A glutamine flanked by nonpolar side chains marked the site studied on general transcription factor IIH subunit 5, a small component of a transcription and DNA repair complex. The binder was a nanobody modelled against this surface, which is made mostly of strands. All structures and outcomes described here were computed, and none was measured in an experiment.

Target sequence: MVNVLKGVLIECDPAMKQFLLYLDEANALGKKFIIQDIDDTHVFVIAELVNVLQERVGELMDQNAFSLTQK

Starting nanobody: QVQLQESGGGLVQAGGSLRLSCAASGSISDDSLHTWYRQAPGKQREWVATMLFDETLHYASSVEGRFTLSRDNAKNTVYLQMNSLKPEDTAVYYCNLNEDYEQYWGQGTQVTVSS

Co-folded model of the target and the binder:
Amino acid sequence: MVNVLKGVLIECDPAMKQFLLYLDEANALGKKFIIQDIDDTHVFVIAELVNVLQERVGELMDQNAFSLTQK
Amino acid sequence: QVQLQESGGGLVQAGGSLRLSCAASGSISDDSLHTWYRQAPGKQREWVATMLFDETLHYASSVEGRFTLSRDNAKNTVYLQMNSLKPEDTAVYYCNLNEDYEQYWGQGTQVTVSS
């Protein structure tokens, strides 16, 4: 179902987690992407925005790889 | 407004099993997530497991393989089957429902695992 809340569990270190919260609060993707802040190393993100998030974080951090672990 | 009622907690010996229930009032929408958390005295709340409406399941590494989520849609109830319980599983277990970015919490149910 297209409108079902599809989430991807993101596992990351606490520093990256705070950066993701900052991006979501700052509306950096133009749209809220965090469905639920779970704990210091886990967050549920809207599935359709995961690729955009990975690309945008890579650009902002000048890193080629975004260290997300999808479960 | 949705209200959640947990049940099924209790005292059990290590190696035992319990099944927790989280019953929701009213209909659950297609955009919901059910999450179990637990909190031991003096510790931060810890994520345990999450079920999306499409029944995609996620478990914390500390419980994976021992705990199982399931749902009975006719009763608006999500279950957490806890097997091979350990003393470190002792905590108050909280049911959380995220419906369209609104979170609802139950009051918690105590699980105590004696060694």

Residues are numbered sequentially along each chain, without an antibody numbering scheme. At the start, target Gln36 formed hydrogen bonds with binder Tyr37, Asn96 and Asn98, while binder Trp47 lay against target Leu9, Ile38 and His42. Each mutant of the nanobody was made from, and compared with, the best design so far, called the reference.

The first mutant had methionine in place of Asp31, valine in place of both Leu52 and His58, and histidine in place of Gln103. Asp31 had touched target Leu5, Leu52 target Gly7 and Phe44, and His58 target Leu9 and Phe44, while Gln103 had grazed target Gln36. Predicted affinity worsened. No reliable pose emerged, and the loss could not be assigned to any one mutation.

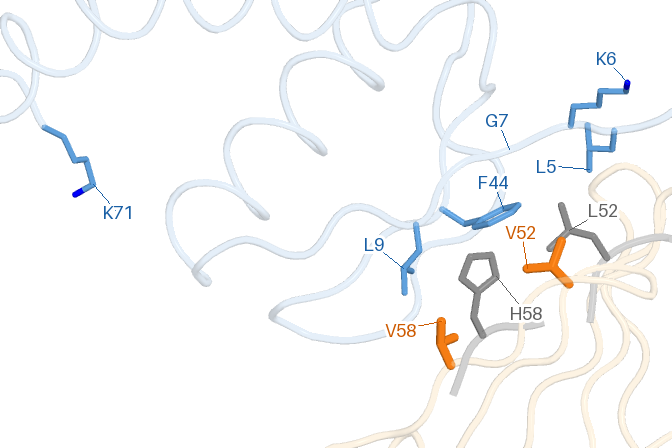
Valine in place of His58 and Leu52 near target Gly7, Leu9 and Phe44, with old side chains gray, new ones orange and target residues blue. Throughout, dashed lines are the polar contacts of just the one model drawn; the text counts only contacts that most of the models share.

Alanine in place of Thr50 and aspartate in place of Leu52 changed two CDR2 residues that had rested on target Phe44, with Leu52 also reaching Gly7. The predicted consequence was stronger binding, and this mutant became the reference. Ala50 made no lasting contact, Asp52 stayed against Phe44, binder Phe53 gained target Leu5 and Lys6, and binder Leu33 shifted from target Ile35 to Gln36. A negative charge near Lys6 may have helped, although neither mutation was tested alone.

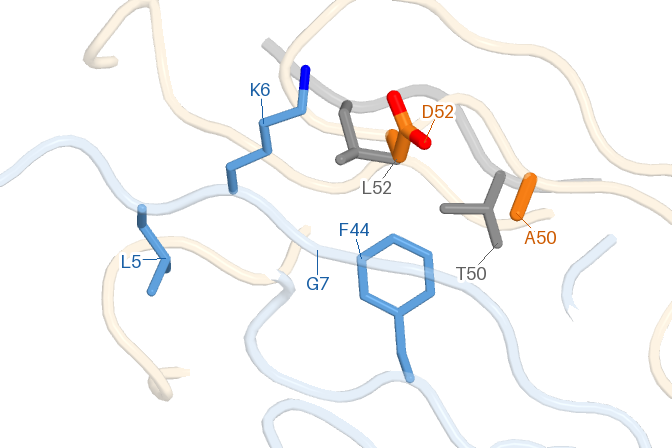
Aspartate in place of Leu52 and alanine in place of Thr50, with target Leu5, Lys6, Gly7 and Phe44.

Tryptophan in place of Asn96 removed a CDR3 amide that had hydrogen-bonded to target Gln36. The interface was predicted to be far less stable. The mutant could not be placed confidently, and the indole was probably a poor fit where a small, neutral polar group had sat.

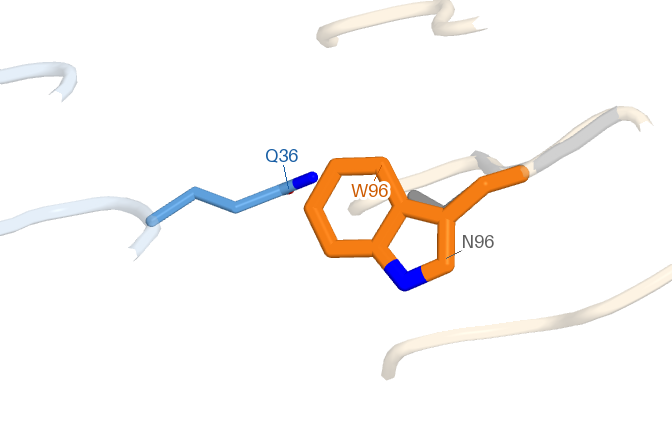
Tryptophan in place of Asn96, overlaid on the reference pose beside target Gln36.

Tyrosine in place of Phe53 came with glycine in place of Asp54. Phe53 had lain against target Leu5, Lys6, Gly7 and Ile35, and Asp54 had only brushed Lys6. The outcome was no real change in computed binding, so the reference stood. Neither new residue held a steady contact, suggesting that the Phe53 packing was dispensable in this design.

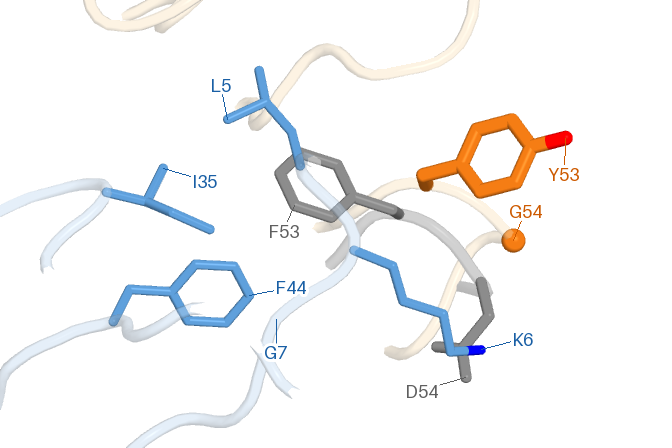
Tyrosine in place of Phe53 and glycine in place of Asp54, with target Leu5, Lys6, Gly7 and Ile35.

Serine in place of Asp52 was paired with valine in place of Asn98. Asp52 had touched target Phe44, and Asn98 had hydrogen-bonded to target Gln36 and the Ile35 backbone. Modelled affinity fell, and no dependable pose was found. A valine side chain cannot form hydrogen bonds, but losing the aspartate may also have mattered.

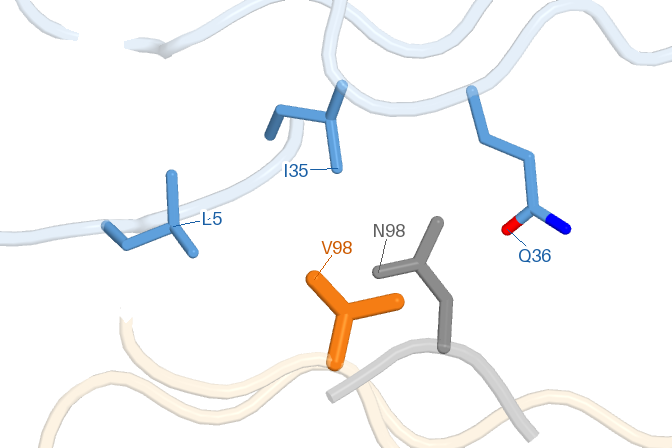
Valine in place of Asn98, with target Leu5, Ile35 and Gln36.

Another mutant carried asparagine in place of Thr35, which had barely reached target Gln36, and isoleucine in place of Leu57, which had no steady contact. Binding was predicted to be preserved, and neither mutation was kept. Binder Asn35 and Gln103 gained hydrogen bonds to Gln36, perhaps offset by binder Phe53 losing target Leu5 and Gly7.

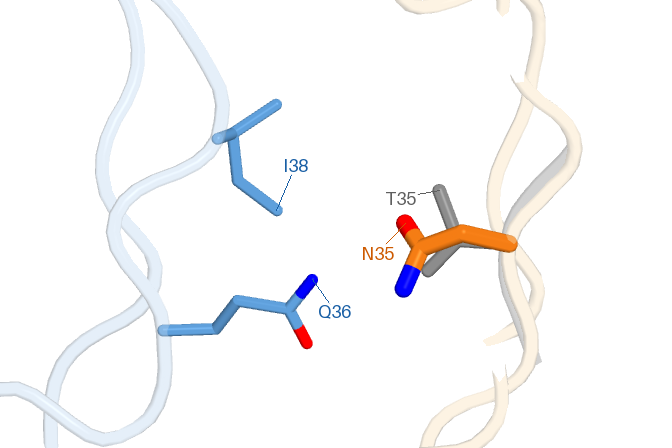
Asparagine in place of Thr35, with target Gln36 and Ile38.

Aspartate in place of Tyr101 removed a CDR3 ring that had leaned on target Leu5, Lys32 and Ile35. The modelled interface was less stable, and its pose was uncertain. The likely cost was placing a charge, which prefers water, beside nonpolar Leu5 and Ile35, even with Lys32 nearby.

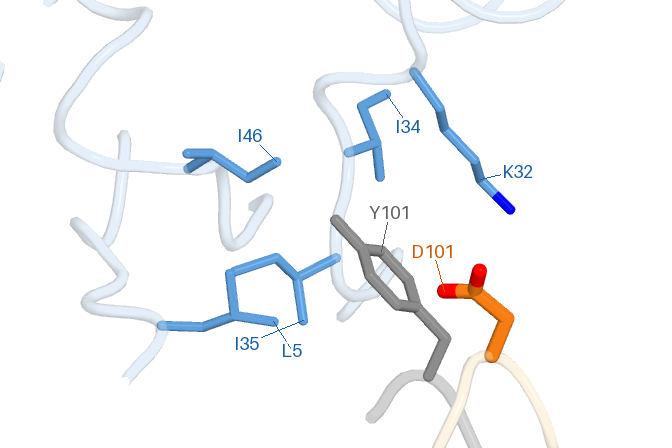
Aspartate in place of Tyr101, with target Leu5, Lys32 and Ile35.

Tyrosine in place of His58 changed a residue that had contacted target Leu9 and Phe44 and hydrogen-bonded to the backbone of target Lys71. The outcome was a gain in predicted binding, and the mutant became the reference. Tyr58 kept the packing without that bond, and its larger ring plausibly covered the nonpolar pair better. The benefit may also have been indirect: binder Asp52 gained a salt bridge to target Lys6 and a hydrogen bond to the Gly7 backbone, and binder Asp54 settled against Lys6. Binder Phe53 lost target Gly7 and Ile35.

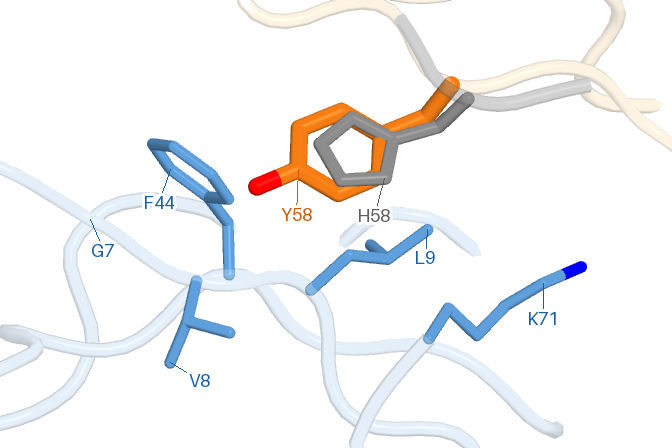
Tyrosine in place of His58, with target Leu9, Phe44 and Lys71.

Leucine in place of Ala50 enlarged a side chain that had no lasting contact. Expected affinity was maintained, and the reference stood. Leu50 reached target Ile38 and Phe44, binder Phe53 regained target Ile35, and binder Tyr101 lost target Lys32. Extra nonpolar packing here was apparently tolerated but insufficient for a gain.

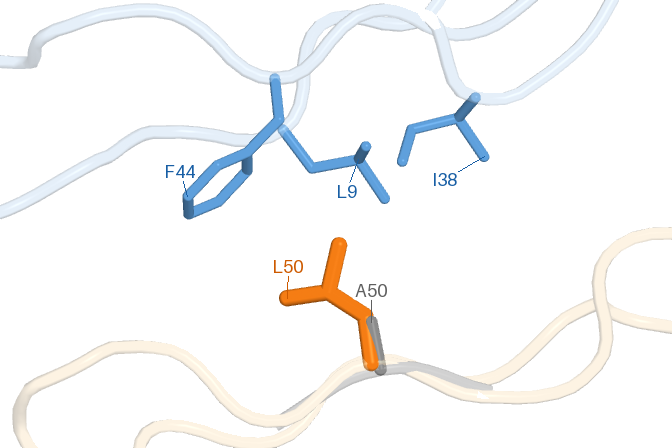
Leucine in place of Ala50, with target Leu9, Ile38 and Phe44.

The next mutant combined phenylalanine in place of Leu33, serine in place of Asp54, threonine in place of Tyr58 and lysine in place of Asn96. On the target, Leu33 had touched Gln36 and Phe44, Asp54 had paired with Lys6, Tyr58 had covered Leu9 and Phe44, and Asn96 had bonded to Gln36. The computed consequence was much weaker binding, with no credible pose. Losing Asn96 was a plausible cause, given the tryptophan result, but a salt bridge and an aromatic ring went with it.

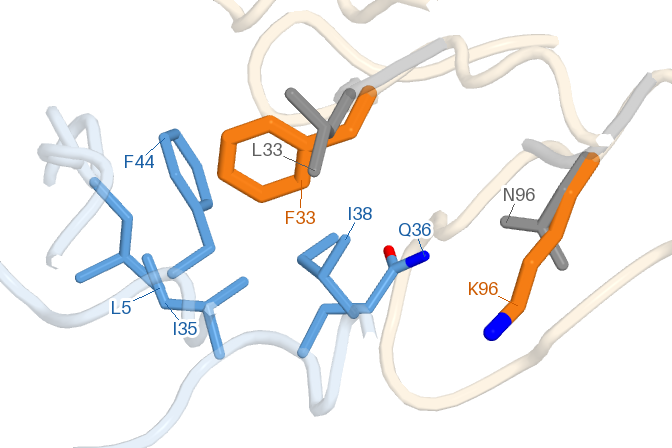
Phenylalanine in place of Leu33 and lysine in place of Asn96, overlaid on the reference pose with target Ile35, Gln36 and Phe44.

Lysine in place of Leu33, isoleucine in place of Thr35, phenylalanine in place of Tyr58 and alanine in place of Asn96 were tested together. Leu33, Asn96 and, marginally, Thr35 had met target Gln36; Leu33 and Tyr58 had shared target Phe44, and Tyr58 had also covered target Leu9. The predicted interface was far less stable and had no well-defined pose. Alanine could not replace the Asn96 hydrogen bond, and a charge beside Phe44 may have added to the cost.

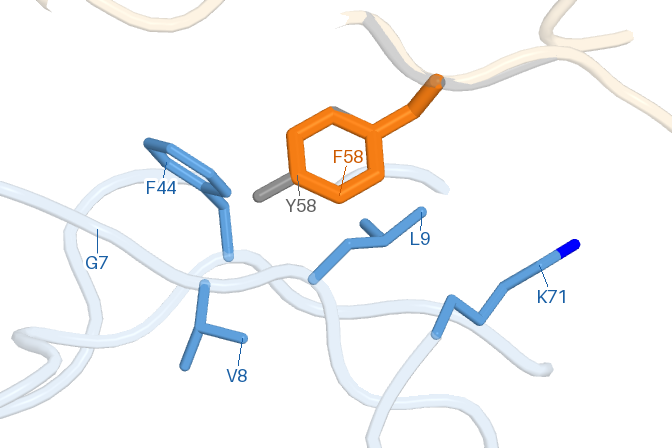
Phenylalanine in place of Tyr58, overlaid on the reference pose with target Leu9 and Phe44.

Asparagine in place of Thr35 and leucine in place of Ala50 then returned, with glycine in place of Glu55 and proline in place of Leu57. Thr35 had grazed target Gln36, and the others had no steady contact. The outcome was a gain in modelled binding, and all four mutations entered the reference. Binder Asn35 and Gln103 hydrogen-bonded to Gln36 as binder Tyr37 let go of it, Leu50 met target Ile38 and Phe44, and binder Phe53 regained target Ile35. Gly55 and Pro57 stayed off the target but may have reshaped CDR2. Because Asn35 and Leu50 had brought no gain in separate mutants, the contacts did not fully explain the result.

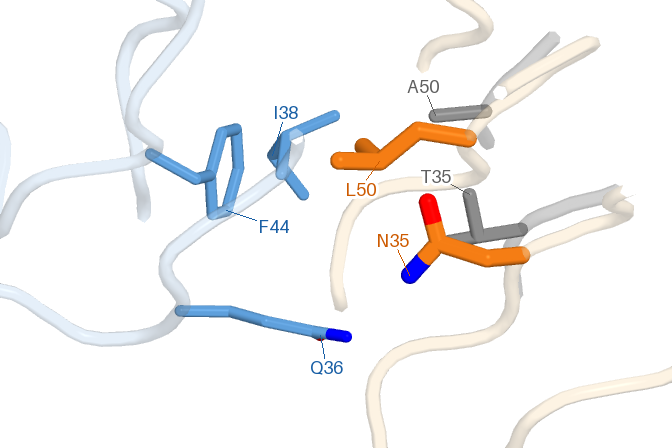
Leucine in place of Ala50 and asparagine in place of Thr35, with target Gln36, Ile38 and Phe44.

Phenylalanine in place of Tyr58, which had covered target Leu9 and Phe44, accompanied aspartate in place of Asn96, a hydrogen-bond partner of target Gln36. Predicted affinity worsened sharply. Phe58 kept its packing, but Asp96 scarcely reached Gln36. Binder Gln103 lost its bond to Gln36, while binder Asn98 and Tyr101 lost their hold on target Ile35. Aspartate lacks the amide's hydrogen-bond donor and was the likelier cause, although a role for the Tyr58 hydroxyl was not excluded.

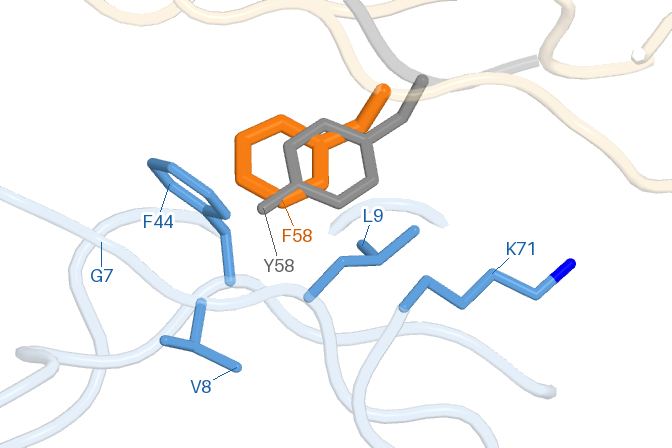
Phenylalanine in place of Tyr58, with target Leu9 and Phe44.

Alanine in place of His34 and valine in place of Glu102 altered residues with no persistent target contact. Computed binding was preserved, and the reference was retained. The new residues also stayed off the target, which probably explained the tolerance.

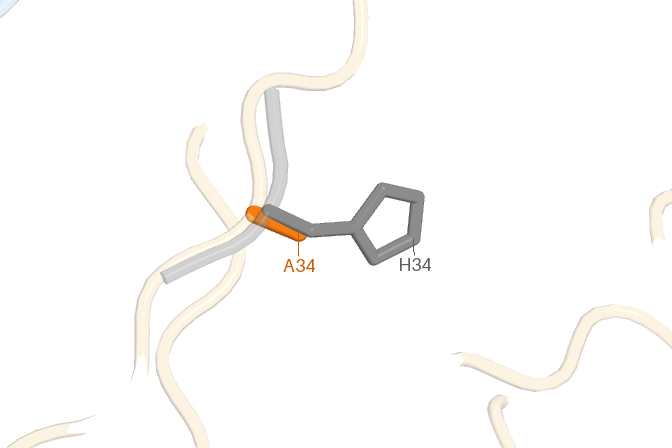
Alanine in place of His34, with no target residue close enough to draw.

Valine in place of Leu33 was combined with proline in place of Tyr101. Leu33 had touched target Gln36 and Phe44, and Tyr101 target Ile35. The interface was predicted to be about as stable as before, and the mutations were not kept. Val33 retained Phe44, Pro101 made no steady contact, and binder Asn98 packed against Gln36 as binder Gln103 lost its bond there. The earlier penalty for Asp101 therefore seemed to reflect its charge more than the missing ring.

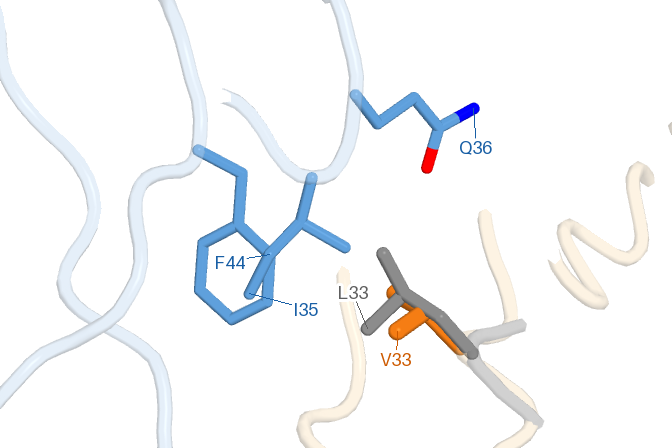
Valine in place of Leu33, with target Ile35, Gln36 and Phe44.

A further mutant had asparagine in place of Asp30, isoleucine in place of Phe53, tyrosine in place of Asp54 and threonine in place of Asn98. Asp30 had no steady partner, Phe53 had touched target Leu5, Lys6 and Ile35, Asp54 had formed a salt bridge with Lys6, and Asn98 had bonded to the Ile35 backbone. The predicted consequence was greatly weakened binding. Ile53 and Tyr54 now reached target Val4, Tyr54 touched Lys6 without a salt bridge, and Thr98 bonded to target Gln36 instead. Binder Leu50 lost target Ile38, and binder Asp52 and Thr56 lost hydrogen bonds to target Gly7 and Lys6, respectively. A displaced CDR2 and the missing bond to Ile35 may both have contributed.

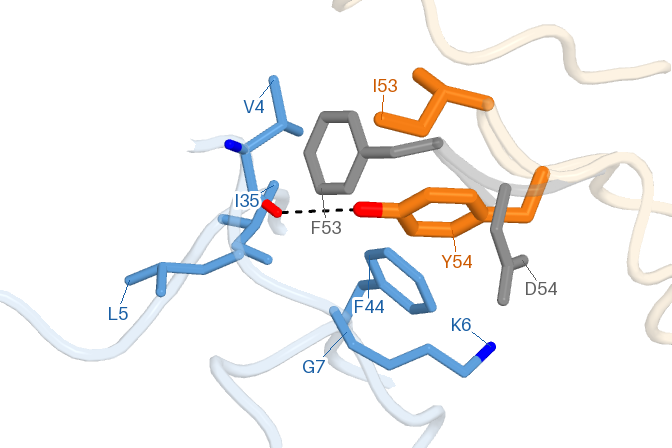
Isoleucine in place of Phe53 and tyrosine in place of Asp54, with target Val4, Leu5, Lys6 and Ile35.

Serine in place of Asp30, which had no steady contact, came with threonine in place of Asn35, which had hydrogen-bonded to target Gln36. The outcome was no real change in predicted binding, and the reference stood. Ser30 stayed off the target, Thr35 only brushed Gln36, and binder Gln103 lost its bond there, suggesting that these extra bonds added little.

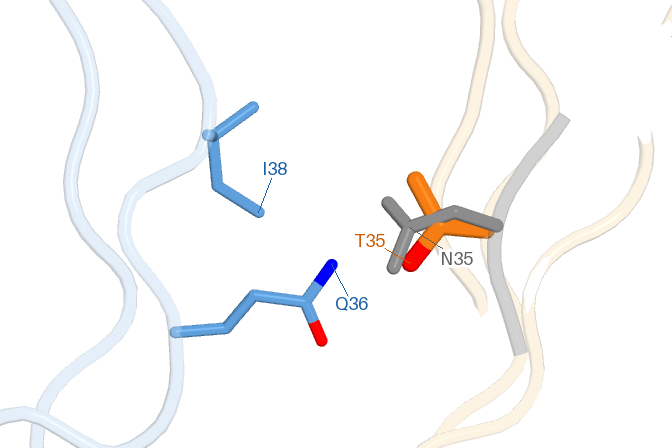
Threonine in place of Asn35, with target Gln36 and Ile38.

The best design overall carried Asn35, Leu50, Asp52, Gly55, Pro57 and Tyr58. It was predicted to bind far better than the starting nanobody, although confidence in its modelled interface was moderate.

Final sequence: QVQLQESGGGLVQAGGSLRLSCAASGSISDDSLHNWYRQAPGKQREWVALMDFDGTPYYASSVEGRFTLSRDNAKNTVYLQMNSLKPEDTAVYYCNLNEDYEQYWGQGTQVTVSS

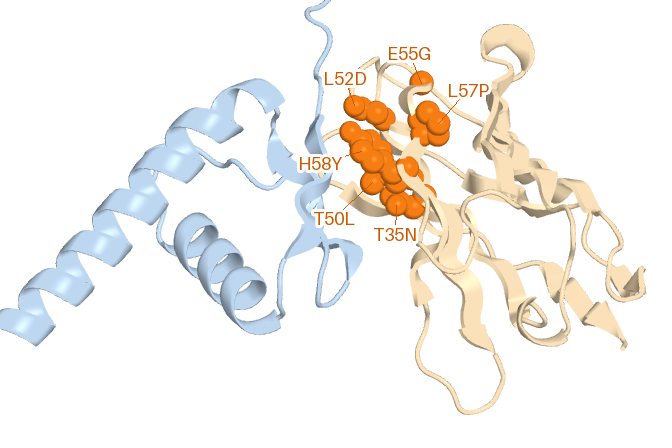
The final complex, with the target pale blue, the binder pale orange and side chains that differ from the start as orange spheres.

The predictions favored a binder with a small, neutral amide at position 96 facing target Gln36. Every mutant that replaced Asn96 fared far worse, although only tryptophan was tested alone. They also favored keeping Asn98 against the target Ile35 backbone, on evidence from combined mutations. Over target Leu9, Ile38 and Phe44, the preferred design placed Trp47, Leu50 and Tyr58, with only the tyrosine giving a gain by itself. Near target Lys6 it placed acidic Asp52 and Asp54. Binder positions 30, 34 and 102 tolerated change, and extra hydrogen bonds to Gln36 brought no clear benefit. The features to avoid appeared to be bulk, charge or loss of the amide at position 96, a carboxylate at 101, and combinations that pulled CDR2 out of its contacts with target Lys6 and Gly7.